# Side-chain changes in a minibinder against a Crocinitomicaceae protein

The target is a putative ATP-dependent zinc protease domain-containing protein from Crocinitomicaceae.

Target sequence: MKKQRPVIGKDDIADFPKFGLKDVRVKIDSGAYTSTIHCSKIKETDKGLLVVFLDKKEKGFNREEIIFPTYQQKRVRSSSGEMQERYIIKGDILLFGKKYNTEFTLSRRNLMRYPVLLGRKLLNNKFLIDTSLSNQSAKLKNSEK

Starting binder sequence: GEEEDAEDAALLDTPVGRAKDDYFRENPNVKVRAYDRAKAQLSPADQALFDRWYYVFIREVRREQAEEEQQ

Predicted starting complex, target first:
Amino acid sequence: MKKQRPVIGKDDIADFPKFGLKDVRVKIDSGAYTSTIHCSKIKETDKGLLVVFLDKKEKGFNREEIIFPTYQQKRVRSSSGEMQERYIIKGDILLFGKKYNTEFTLSRRNLMRYPVLLGRKLLNNKFLIDTSLSNQSAKLKNSEK
Amino acid sequence: GEEEDAEDAALLDTPVGRAKDDYFRENPNVKVRAYDRAKAQLSPADQALFDRWYYVFIREVRREQAEEEQQ
Repeated sequence: MKKQRPVIGKDDIADFPKFGLKDVRVKIDSGAYTSTIHCSKIKETDKGLLVVFLDKKEKGFNREEIIFPTYQQKRVRSSSGEMQERYIIKGDILLFGKKYNTEFTLSRRNLMRYPVLLGRKLLNNKFLIDTSLSNQSAKLKNSEK
Repeated sequence: GEEEDAEDAALLDTPVGRAKDDYFRENPNVKVRAYDRAKAQLSPADQALFDRWYYVFIREVRREQAEEEQQ
């Protein structure tokens, strides 16, 4: 018997316990491989990568400064030939009562409608996508009361 | 130096140091306010040891990461 994968919609609301975030709006972005999270601050320090997730306009923003002692840093060449920094960290996302560990690319810019975009690295083999639906994980969490 | 390395190893080889090391290896992210609040509850001498323990742990984790990348 094969286990059924949960059906996830076009968007949802999720928690990120190791980032200290609750009730964050997320978009399901099957066109992207790696997930992305918006950060209002990203700074290298002698203690690690200092991050403030989201900004004051986004639900779930808590202004907490969090240091990641380990992180991936990749330098990518843009089409113009200029080198750009890309920071990648690992974290957990809570969906449908389960934790999923995945990688997040940190983004300083882009006025996004959603502060988090979930890519195929997380989605593959874990969810069926129905773009007509919304907030399926959040509805399940609320119905458990 | 070698004297600092020996002192650093001794910090990790205590019951408190080992328990903190195990915890931080599973939960490496540090909320800055929580770190500062925990440190502020200690005597000044223990505050210095608290910071030193953290830097020793971070140095060790980064060294291990660099070695894995060379394989």

Nothing here is measured in a lab: the structures are predicted, and each effect is judged from the computed interface.

## Helices 3 and 4 against the target's loops and strands

The first variant combines Tyr35Trp and Arg62Pro. The binder's Tyr35, in helix 3, grazes target Lys47, while Arg62, in helix 4, hydrogen-bonds to the target backbone at Asp46, Lys47 and Pro69. In terms of predicted binding, the pair is a step backward from the starting design, which remains the running best. The model cannot place this variant confidently. Proline lacks arginine's hydrogen-bond donors and disrupts helices, making it a likely culprit, though the tryptophan may contribute.

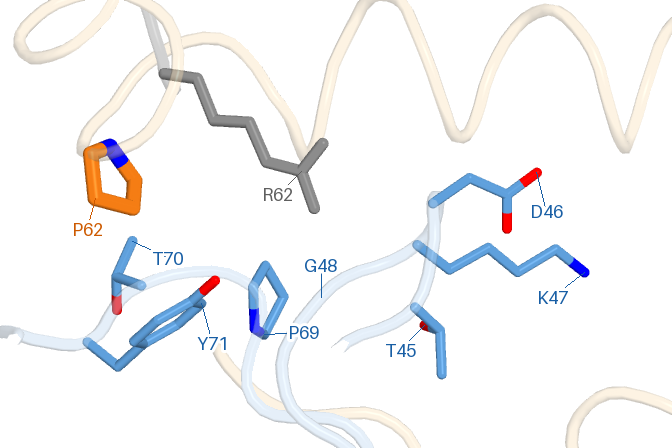
Arg62Pro, with the old side chain in gray, the new one in orange, and target residues including Asp46, Lys47 and Pro69 in blue. Here and below, any dashes link polar atoms that lie close in one sampled model; some don't hold up in repeat predictions, and the text doesn't count them.

Val32Phe changes a helix 3 residue that lies against target Glu65 and Ile67 and shares a backbone hydrogen bond with the former. When you put it into the binder, predicted affinity falls. No reliable binding arrangement emerges, perhaps because a rigid ring fits poorly where the two backbones meet.

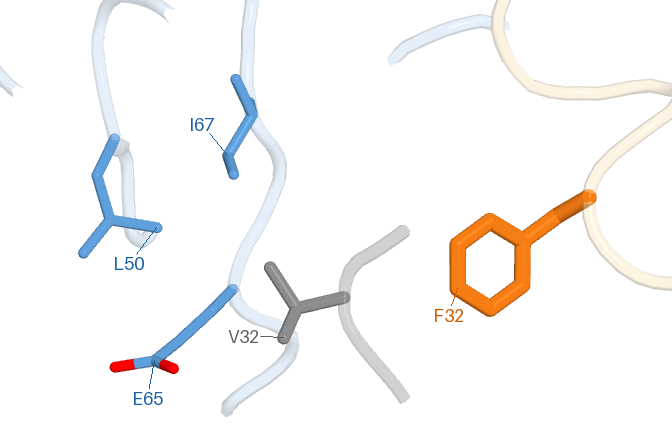
Val32Phe, laid onto the earlier design's pose beside target Leu50, Glu65 and Ile67.

Ile58Lys and Val61Asn both alter helix 4, where Ile58 rests on target Pro69 and Val61 brushes target Thr70. With the running best as reference, computed affinity decreases. The binder's placement becomes uncertain. Trading two hydrophobic side chains for polar ones plausibly spoils the surface that covers this target loop.

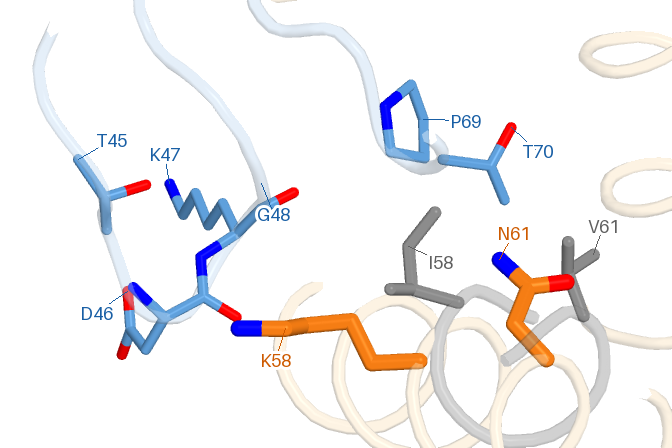
Ile58Lys and Val61Asn, laid onto the earlier design's pose near target Lys47, Pro69 and Thr70.

## The binder's loop and the surrounding helices

Asn29Arg and Val30Ile sit in the loop before helix 3. Asn29 hydrogen-bonds to the backbone of target Lys18 and touches target Phe68, while Val30 pairs its backbone with that of target Ile67. Following these changes, the modelled complex is about equally stable, and neither is kept. Both hydrogen bonds survive, and Arg29 adds packing against target Lys18 and Ile66. Extra contacts do not necessarily bring a gain.

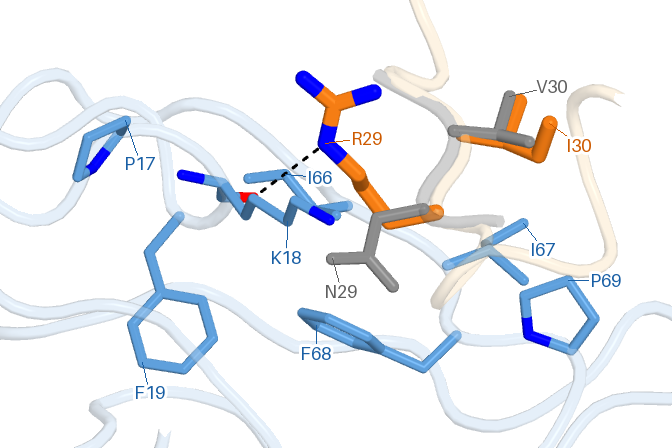
Asn29Arg and Val30Ile, with target residues including Lys18, Ile66, Ile67 and Phe68.

The next variant carries Trp53His and Tyr55Gly in helix 4. Trp53 has no consistent target contact, whereas Tyr55 leans on target Lys47. In this variant, the binder's predicted hold on the target is weaker. The model finds no dependable placement. Glycine removes the ring that meets the lysine and tends to loosen helices, although losing the tryptophan could also disturb the fold.

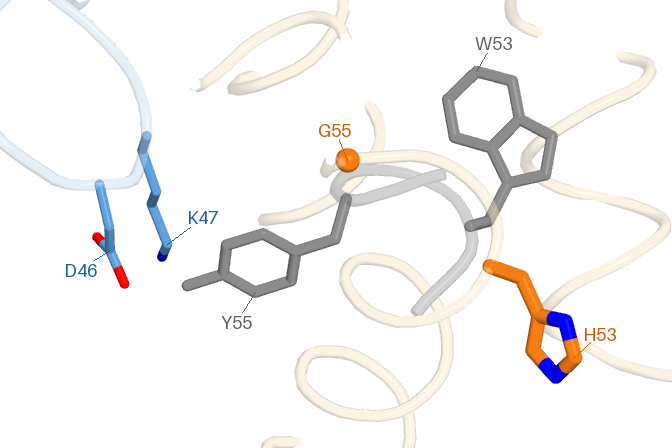
Tyr55Gly and Trp53His, laid onto the earlier design's pose with target Asp46 and Lys47.

Val32His returns to the binder valine that touches target Glu65 and Ile67. The substitution reduces predicted affinity. As with phenylalanine, the binding geometry is left unresolved, suggesting that rings suit this site poorly whether they are polar or hydrophobic.

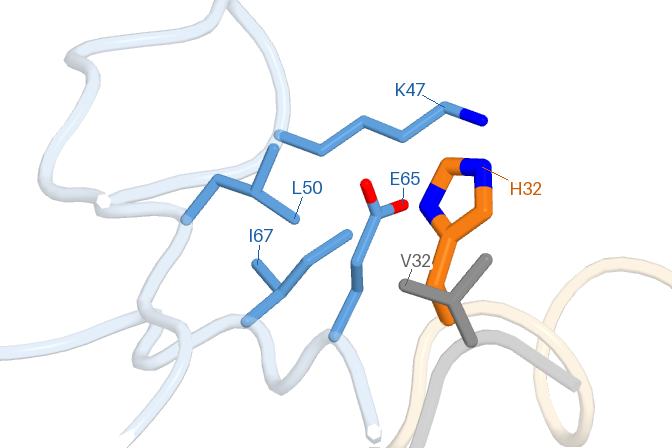
Val32His, with target Lys47, Leu50, Glu65 and Ile67.

Asp21Val changes a helix 2 residue that makes no lasting contact with the target. In terms of predicted binding, it is a large improvement, and this variant becomes the running best. Val21 also stays clear of the target, but binder Tyr35 now settles against target Lys47, and binder Phe57 against target Pro69. The effect appears indirect: replacing a charge with a hydrophobic group may help the binder's helices pack and present their contact surface.

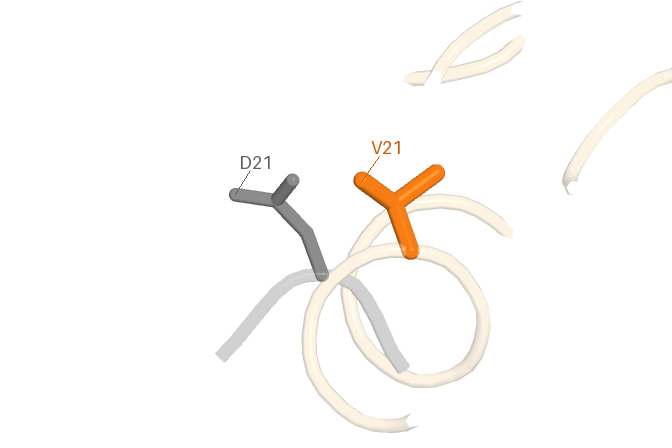
Asp21Val, with the old binder laid onto the new pose and no target residue close enough to draw.

## Along the target's Glu64 to Thr70 stretch

Lys31Gln comes together with Tyr55Arg. Lys31, in the binder's loop, only skims target Glu64, Glu65 and Ile66. In the running best, Tyr55 hydrogen-bonds to target Asp46 and lies against both it and target Lys47. When you put the pair into the binder, expected affinity falls. Gln31 keeps the same light contacts, while Arg55 has no steady partner. Losing the tyrosine's ring and hydroxyl is the likelier cause, though it is not tested alone.

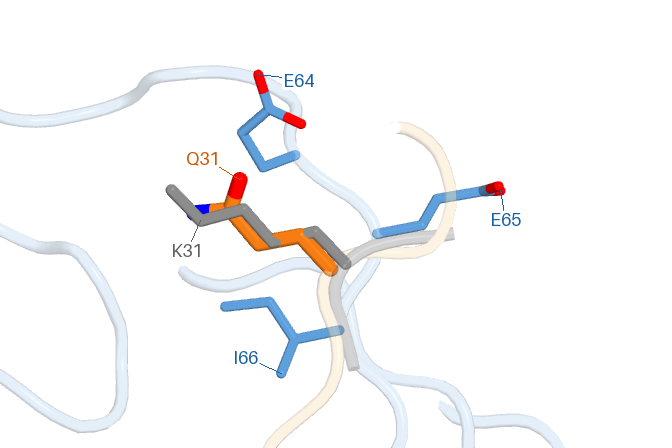
Lys31Gln, with target Glu64, Glu65 and Ile66.

Val30Ile and Val32Leu each add one carbon to the binder. The two valines make backbone hydrogen bonds with target Ile67 and Glu65, respectively, and Val32 packs against both. Relative to the running best, predicted affinity increases, so both changes carry forward. The two backbone bonds persist, Ile30 adds packing against target Ile67, and Leu32 reaches target Leu50. Nearby, binder Lys31 meets target Glu64, while binder Asn29 loses its bond to target Lys18. Fuller coverage of the hydrophobic strand surface may explain the gain, but neither change can take sole credit.

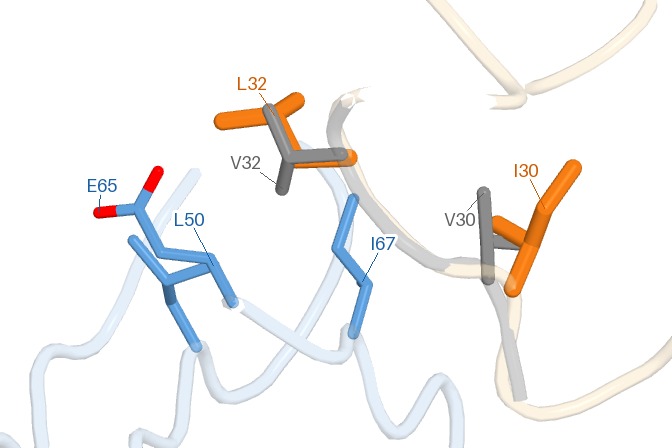
Val32Leu and Val30Ile, with target Leu50, Glu65 and Ile67.

Ile30Val and Val61Gln alter binder residues that now rest on target Ile67 and Thr70, respectively. Following these changes, the modelled complex is less stable. Val30 retains the same kinds of contact, but Gln61 hardly reaches target Thr70, and binder Ile58 shifts from target Pro69 to target Lys47. A longer polar side chain at position 61 may seat helix 4 less well, though the smaller residue at 30 could also matter.

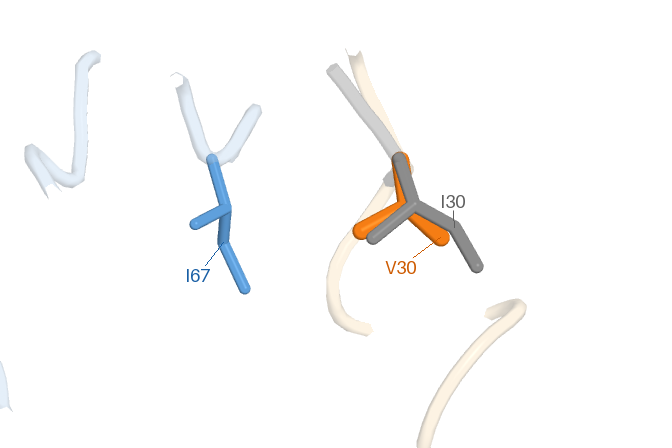
Ile30Val beside target Ile67.

Lys31Asn is paired with Arg62Val. At this stage, binder Lys31 touches target Glu64, and binder Arg62 hydrogen-bonds to the backbone of target Pro69. In this variant, the binder's predicted hold is much weaker. Asn31 gains a hydrogen bond to target Glu64 and contact with target Ile66, whereas Val62 loses steady touch with the target. The missing arginine probably outweighs those additions, since valine has neither its reach nor its side-chain donors.

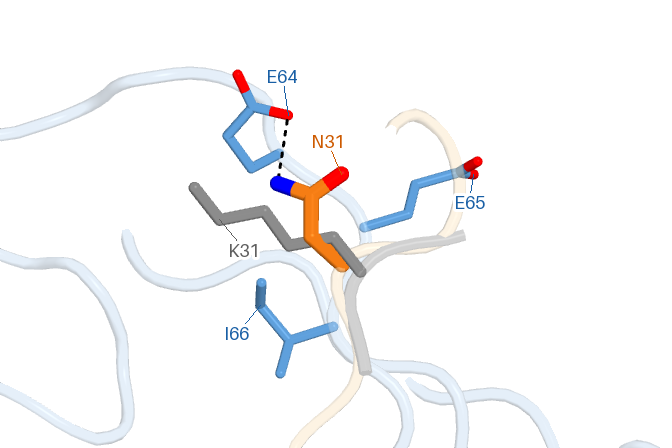
Lys31Asn, with target Glu64, Glu65 and Ile66.

Leu32Val and Phe57Val shrink two binder side chains. Leu32 contacts target Leu50, Glu65 and Ile67, and Phe57, in helix 4, lies on target Pro69. The double substitution enhances predicted affinity and becomes the running best. Val32 keeps its backbone bond but gives up target Leu50, and Val57 has no regular target contact. However, binder Tyr55 and Ile58 gain packing against target Lys47, and binder Val61 against target Pro69, even as binder Tyr54 loses a hydrogen bond. Removing the bulky ring may let helix 4 settle better, but the two changes are not separated.

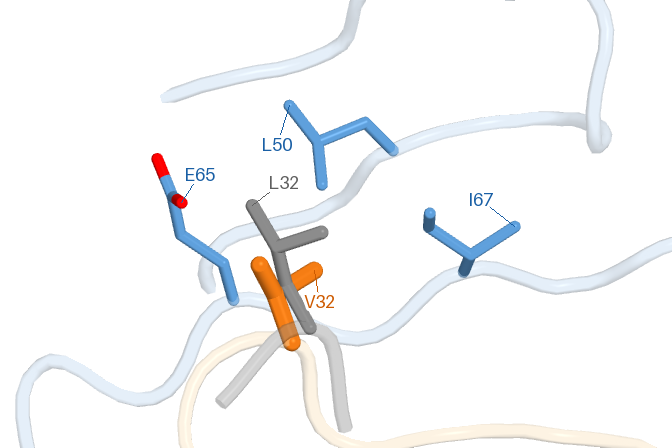
Leu32Val, with target Leu50, Glu65 and Ile67.

## Around the target's Phe68, Pro69 and Thr70

Asn29Val changes the binder loop residue that rests against target Phe68. In terms of predicted binding, it is a large step backward. Val29 touches both Ile66 and Phe68 of the target, yet binder Ile30, Ile58 and Val61 lose their packing against target Ile67, Lys47 and Pro69, respectively. Arginine appears tolerated here in the earlier pair, so size alone is an unlikely cause. Valine branches close to the backbone and may force a different loop shape.

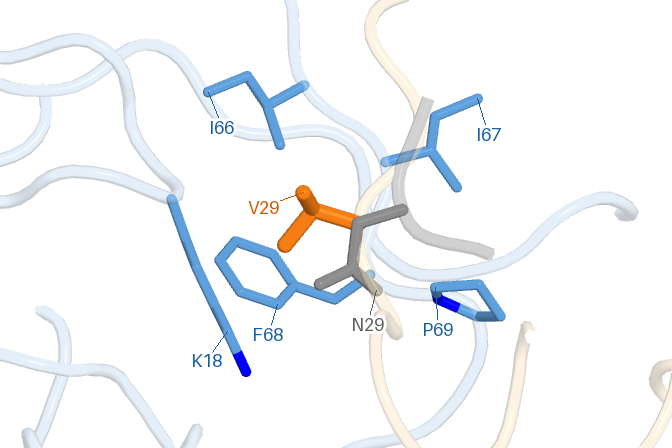
Asn29Val, with target residues including Lys18, Ile66 and Phe68.

Gln65Met replaces a residue late in helix 4 that lies against target Thr70. When you put it into the binder, computed affinity falls. Met65 keeps that contact, but binder Ile30, Ile58 and Val61 lose the same packing as in the previous variant, despite new hydrogen bonds elsewhere. Methionine may nudge the binder into a less favorable position; its own contacts do not explain the loss.

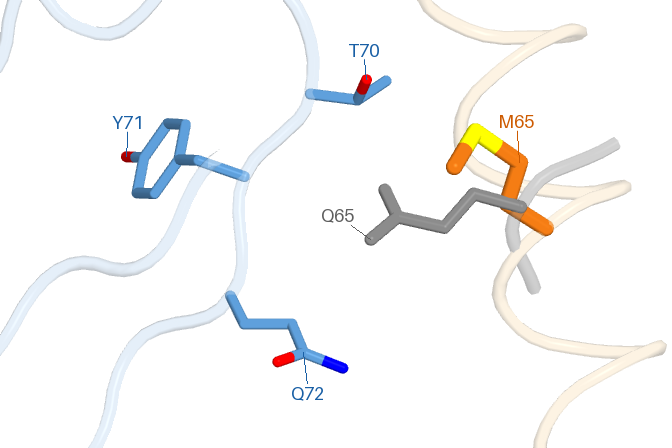
Gln65Met, with target Thr70, Tyr71 and Gln72.

Lys31Thr accompanies Val61Ala. Binder Lys31 now only brushes target Glu64, Glu65 and Ile66, while binder Val61 covers target Pro69 and Thr70. With the running best as reference, predicted affinity decreases sharply. Thr31 packs against target Glu64, but Ala61 scarcely reaches target Thr70, and binder Arg62 loses its bond to the backbone of target Lys47. Alanine may be too small to support helix 4. Binder Ile30 also loses its packing, so the loop change may share responsibility.

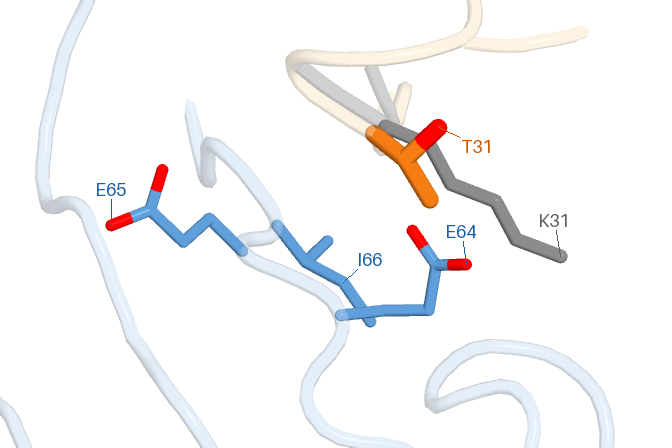
Lys31Thr, with target Glu64, Glu65 and Ile66.

Gln65Ala shortens the binder glutamine that meets target Thr70. The substitution is roughly neutral for predicted affinity, and the running best stays. Ala65 makes only a glancing contact, which suggests that the glutamine's packing contributes little.

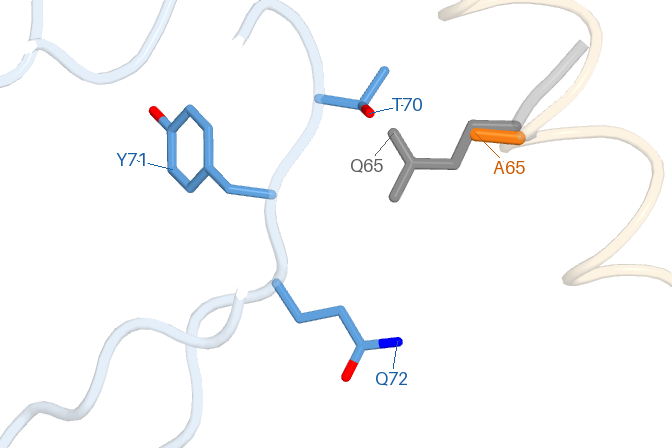
Gln65Ala, with target Thr70, Tyr71 and Gln72.

## The whole interface

The best design overall carries Asp21Val, Val30Ile and Phe57Val, with position 32 back at valine. Its interface is modelled confidently, and its predicted binding is far better than that of the start.

Final binder sequence: GEEEDAEDAALLDTPVGRAKVDYFRENPNIKVRAYDRAKAQLSPADQALFDRWYYVVIREVRREQAEEEQQ

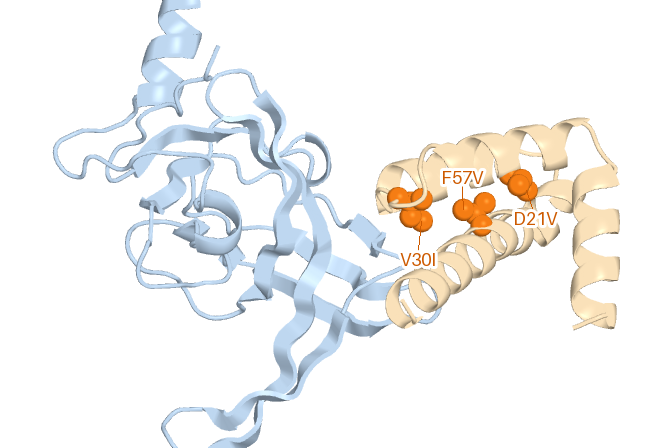
The final complex, with the target in pale blue, the binder in pale orange, and side chains that differ from the start as orange spheres.

The predictions favor a binder that grips this target in two places. Along the strand, binder positions 30 and 32 form backbone hydrogen bonds with target Ile67 and Glu65. Aliphatic side chains suit them: isoleucine at 30, and valine or leucine at 32, with Asn29 alongside on target Phe68.

At the target's loops, the predictions favor binder tyrosines at 35, 54 and 55 around target Lys47, hydrophobic Ile58 and Val61 over target Pro69, and Arg62 hydrogen-bonding to the target backbone. Away from direct contact, they strongly prefer valine to aspartate at binder position 21 and accept valine at 57. Binder position 65 takes glutamine or alanine.

In the binder, they disfavor rings at 32, valine at 29 and methionine at 65. On the less direct evidence of paired changes, they also argue against removing Tyr55 or Arg62, placing a charge at 58, or making position 61 polar or very small.